User: How can a small helical protein hold on to a surface where oily side chains lie among charged ones, covering the first kind without stranding the second away from water? The target is a HEAT repeat domain-containing protein from Flavobacterium, and the binder is a 68-residue minibinder.

Target sequence: MIEKLKNDIGDYQMRRITREELIKKLPFPKESQYHEGRKIVENIIASKNSKDVNFCIWLLWILEENDEHIDLFHKLLLEPWHSEYNDIIHDLQRREHPSSVPVIKIAMQQKYDSLEAYCTGTGQFINQCGHALRCIGTKEAIDVIKDLAENSEDPIIKVEMIYRLSKIFPTNDLSENEDLPRWYDFD

Starting design: DEEFERELKIAIELLKEAKEKHPGKKKILSMIQSFIKDVEELLKKGYTEIALIIIKALIDILRAILKS

Model: In general, it needs nonpolar groups that fit closely and polar groups that find partners or stay in water. Every structure and outcome here is computed, and none is measured. The starting design has no reliable predicted placement on the target, and each variant is compared with the best design so far.

User: What does D60->L do, in the binder's third helix?

Model: It gives a predicted loss. Leucine replaces a negative charge with a nonpolar group, but neither version docks convincingly, so there are no contacts to explain the result.

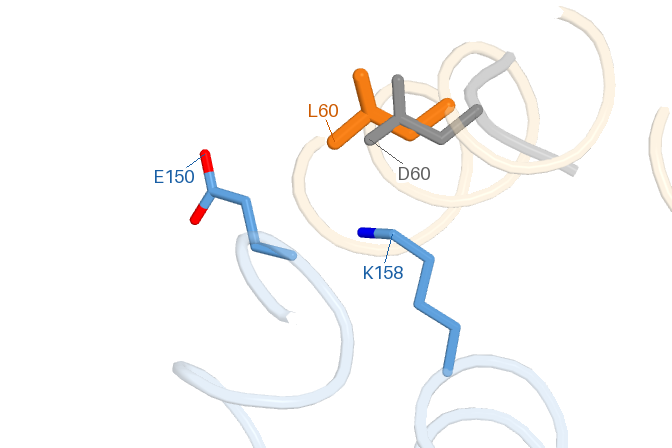
The binder's D60->L substitution with target E150 and K158, showing the old side chain in gray, the new one in orange and target residues in blue. These views use one predicted model apiece and draw its polar contacts as dashes; some don't hold up in repeat predictions, and the text doesn't count them.

User: And I54->S, on the same helix?

Model: This variant is expected to be a weaker binder. Its placement is as uncertain as that of the start. Serine is smaller and more polar than isoleucine, so the cost may lie in lost nonpolar surface.

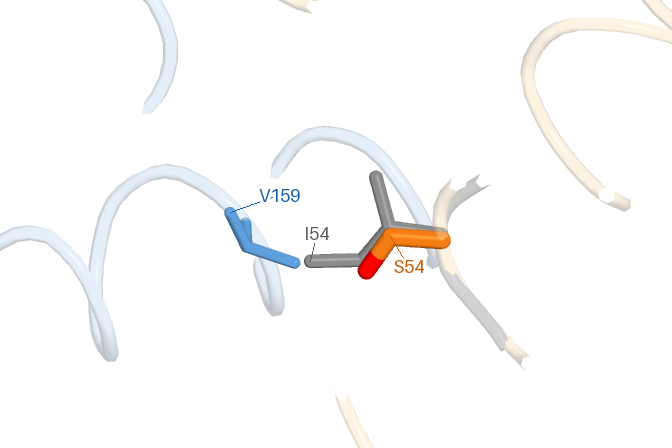
I54->S with target V159, the old binder laid onto the new pose.

User: What about I53->M, one position earlier?

Model: It is inferior by the score. Methionine is still nonpolar, but flexible and unbranched, which hints that shape matters here. Neither design has a dependable pose against which to check that idea.

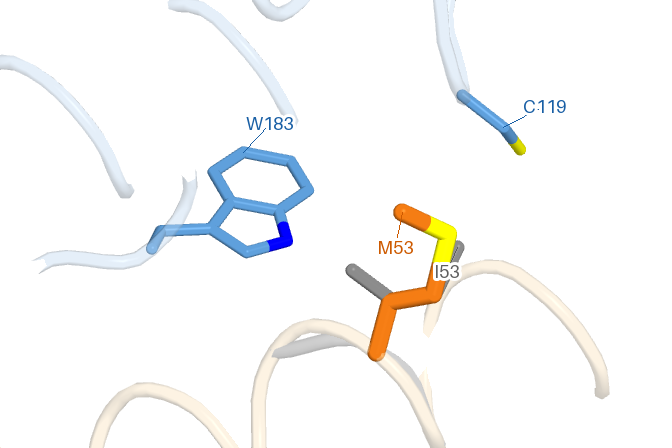
I53->M with target C119 and W183, the old binder superimposed on the new pose.

User: How does S34->E fare, in the binder's second helix?

Model: The score is essentially unchanged, and the starting design stays. With or without the added negative charge, the binder finds no settled position.

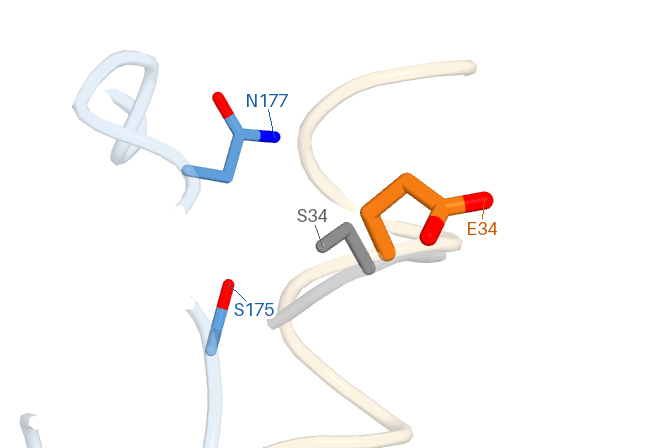
S34->E with target S175 and N177.

User: What happens with I53->P?

Model: The result is a predicted loss, with docking unresolved before and after. Proline lacks the backbone NH that a helix uses for hydrogen bonding, so it may disturb the third helix as well as removing isoleucine's shape.

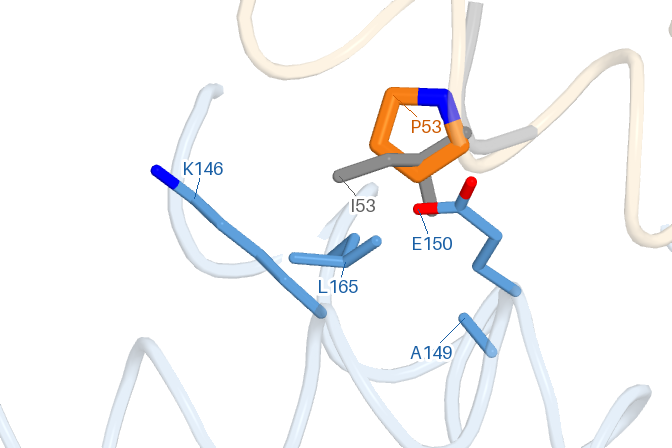
I53->P with target K146, A149, E150 and L165.

User: And A57->I, a turn further along?

Model: A weaker binder is expected. Isoleucine is bulkier than alanine and less favorable in a helix, but without a trustworthy pose for either design, the cause stays open.

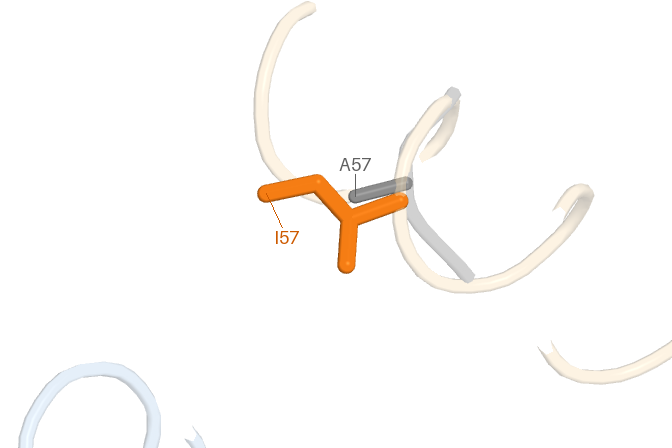
A57->I, the old binder laid onto the new pose, with no target residue near enough to draw.

User: What does S34->N do?

Model: It brings a predicted gain and becomes the best design so far. The binder now has a credible pose, with its third helix against the target. Yet N34 itself makes no consistent contact with the target, so the contacts do not explain why asparagine helps where glutamate makes no difference. S34->N is carried forward.

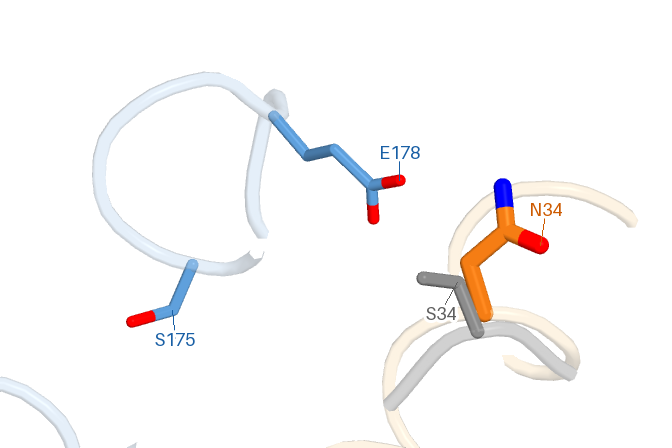
S34->N with target S175 and E178.

User: How about I61->E, in the third helix?

Model: That is a large predicted loss. The binder's I61 rests against target K158, V159 and F186, and with glutamate the reliable pose disappears. A nearby lysine might seem to invite an acid, but lysine also offers a hydrocarbon stem for packing. Together with valine and phenylalanine, it probably forms a nonpolar patch where burying a charge is costly.

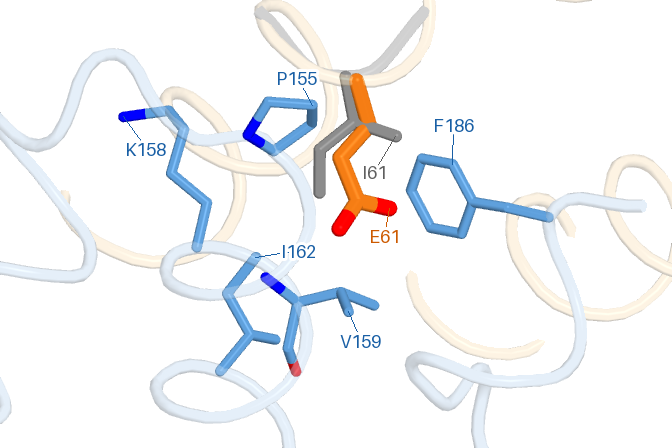
I61->E with target P155, K158, V159, I162 and F186, the variant laid onto the earlier design's pose.

User: What comes of I53->A?

Model: The variant is expected to be a much weaker binder. The binder's I53 lies against target K146, whereas the alanine version cannot be placed with confidence. A lone methyl group likely falls short of the surface that isoleucine reaches.

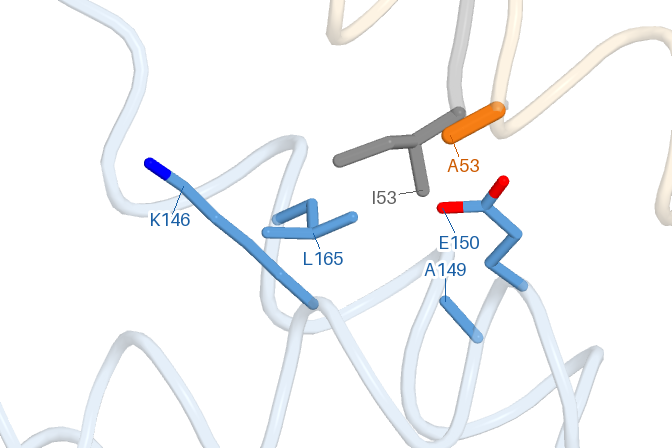
I53->A with target K146, A149, E150 and L165.

User: And I61->V?

Model: It is inferior by the score, though less severely than glutamate at this position. The packing on target K158, V159 and F186 again gives way to an uncertain pose. Valine keeps the branching and nonpolar character but is one carbon smaller, suggesting that this patch needs enough volume as well as suitable chemistry.

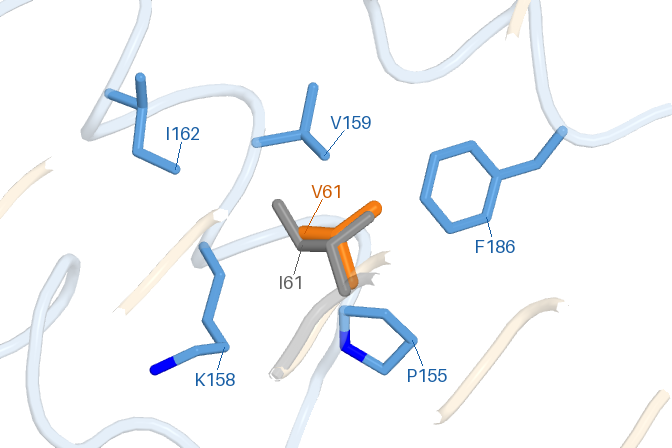
I61->V with target P155, K158, V159, I162 and F186.

User: What is the effect of I54->T?

Model: A large predicted loss follows. The binder's I54 nestles against target I162 and L165, and with threonine the docking is no longer dependable. Threonine is branched like isoleucine, but it is smaller and brings a hydroxyl toward two hydrocarbon side chains. Along with the serine result, this points to a need for nonpolar bulk.

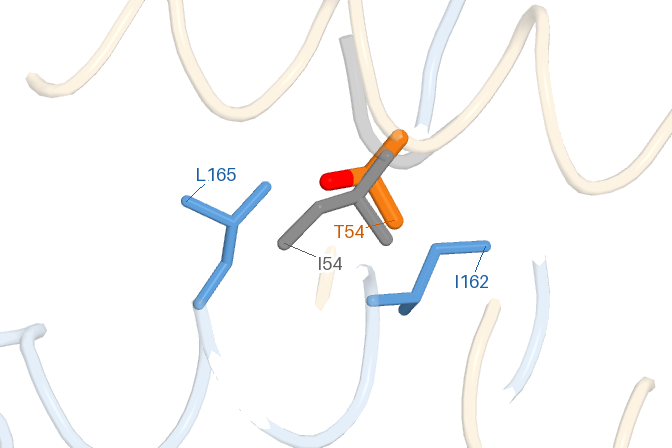
I54->T with target I162 and L165.

User: What about I50->Y, near the start of that helix?

Model: By the score, it is far inferior. The binder's I50 contacts target K146 and F169, while the tyrosine variant has no clear placement. Although tyrosine could in principle pair with the phenylalanine, its long, rigid side chain may not fit the space that isoleucine occupies.

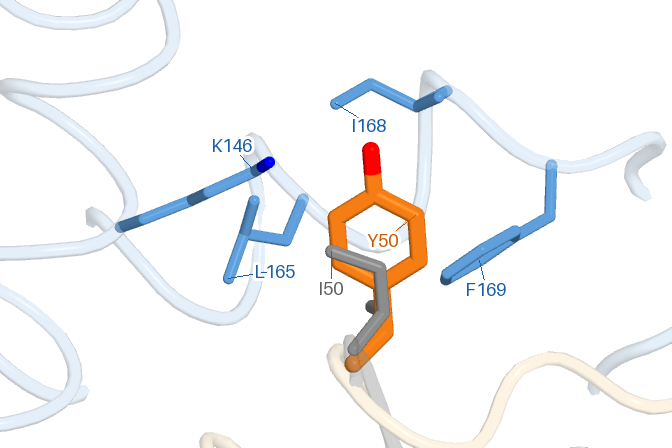
I50->Y with target K146, L165, I168 and F169.

User: How does E41->S turn out, in the second helix?

Model: This variant is expected to be a stronger binder, and it becomes the best design so far. The binder's E41 has no lasting contact with the target, but S41 forms a hydrogen bond to the backbone of target T171, in a loop. Elsewhere, binder I53 picks up a contact with target A149. The short hydroxyl side chain may let the helix settle against the loop more comfortably than a long, charged one does. The design now carries S34->N/E41->S.

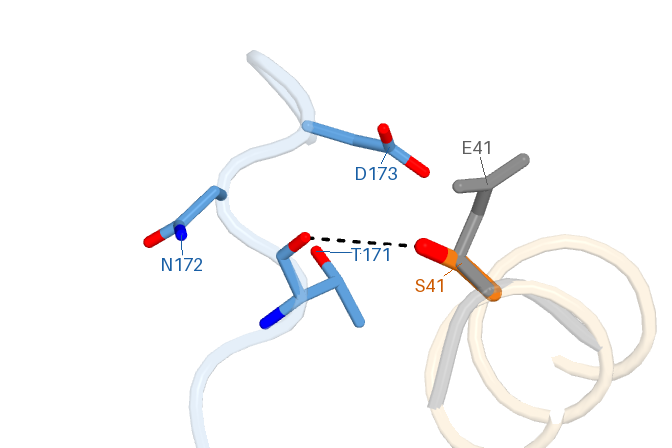
E41->S with target T171, N172 and D173.

User: And F35->G, also in the second helix?

Model: It comes out about level by the score, so F35 stays. The binder's phenylalanine touches target I162, S166, L180 and P181, while glycine only grazes D179 and L180. Binder L58 gains a contact with target P181, and binder A64 loses its contact with target P155. Repacking may offset the missing ring, but the contacts do not fully explain why removing so much costs so little.

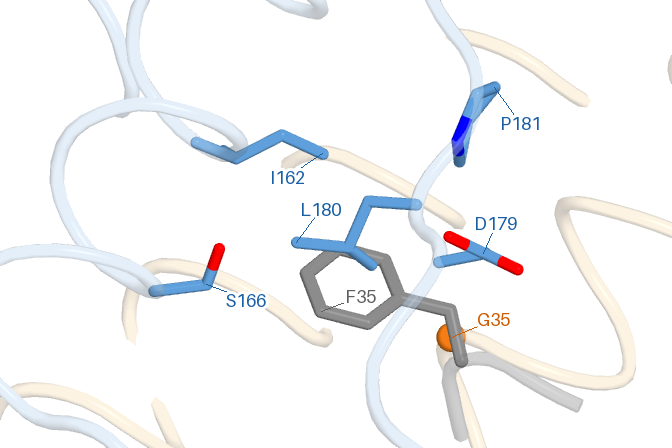
F35->G with target I162, S166, D179, L180 and P181.

User: What does I53->V give?

Model: It gives a predicted loss. The binder's I53 now sits against target K146, A149 and E150, whereas valine makes only glancing contact with those residues and L165. Reach probably matters, as with alanine. Since methionine and proline also lose ground in the starting design, isoleucine's particular combination of length and shape seems to be preferred.

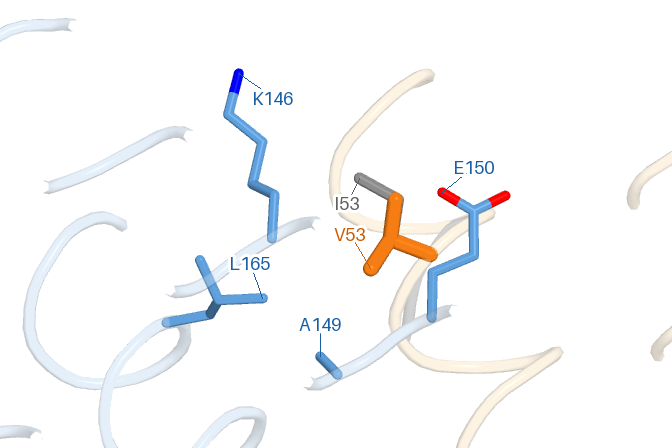
I53->V with target K146, A149, E150 and L165.

User: What about A64->Y, near the end of the third helix?

Model: It produces a large predicted gain and is kept in the best design so far. The binder's A64 touches only target P155, while Y64 reaches both P155 and F186. Aromatic rings pack well against proline and phenylalanine, so tyrosine plausibly covers nonpolar surface that alanine leaves open. Changes elsewhere may contribute: binder E49 gains contact with target K146, and binder D38 shifts from target T171 to L174.

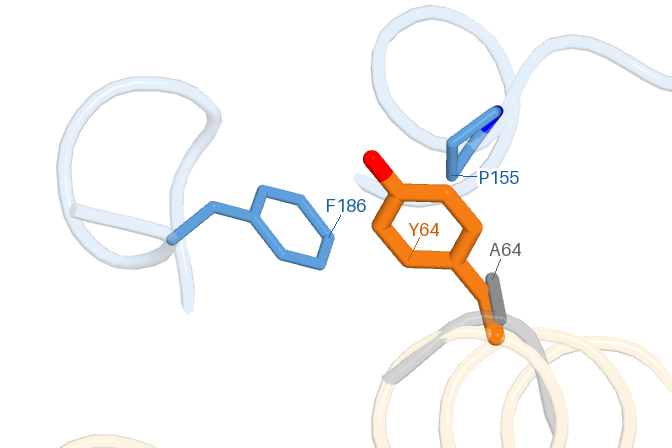
A64->Y with target P155 and F186.

User: Which design is best overall?

Model: It is S34->N/E41->S/A64->Y, which has a confidently predicted interface and is expected to be a much stronger binder than the start.

Final design: DEEFERELKIAIELLKEAKEKHPGKKKILSMIQNFIKDVESLLKKGYTEIALIIIKALIDILRYILKS

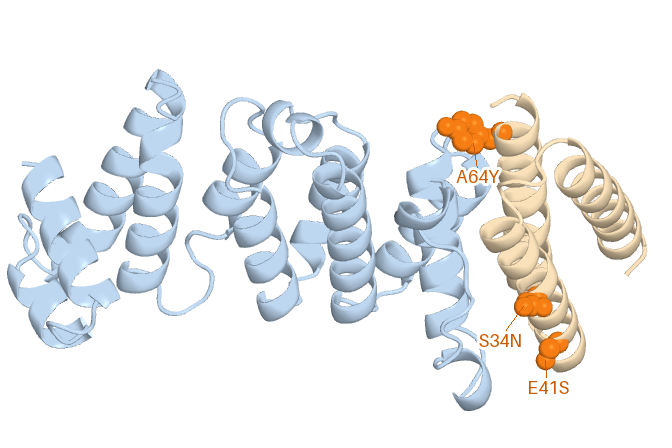
The whole final complex, with the target in pale blue, the binder in pale orange and the side chains that differ from the start as orange spheres.

User: So what does this target want from a binder?

Model: The predictions favor a closely fitted nonpolar stripe along the binder's third helix. Binder I50 meets target K146 and F169, I53 meets K146, A149 and E150, I54 meets I162 and L165, and I61 meets K158, V159 and F186. Isoleucine beats every alternative tried at these positions. A tyrosine at binder position 64 extends the stripe over target P155 and F186.

Acidic residues flank the stripe, with binder E49 and D60 forming modelled salt bridges to target K146 and K158, respectively. The loss with D60->L is consistent with keeping that charge, though it arises in a design with no reliable pose, and E49 is untested.

On the binder's second helix, the predictions favor asparagine at 34, for unclear reasons, and serine at 41, although its hydrogen bond is not among the final design's steady contacts. Binder I28, M31 and I32 cover the region around target P181 and D185, but no variant tests them. Binder F35 makes broad contact yet can be replaced by glycine with little predicted change.

The substitutions to avoid lie along the binder's third helix: tyrosine at 50, smaller side chains or methionine at 53, small polar groups at 54, isoleucine in place of alanine at 57, and an acid or a shorter side chain at 61.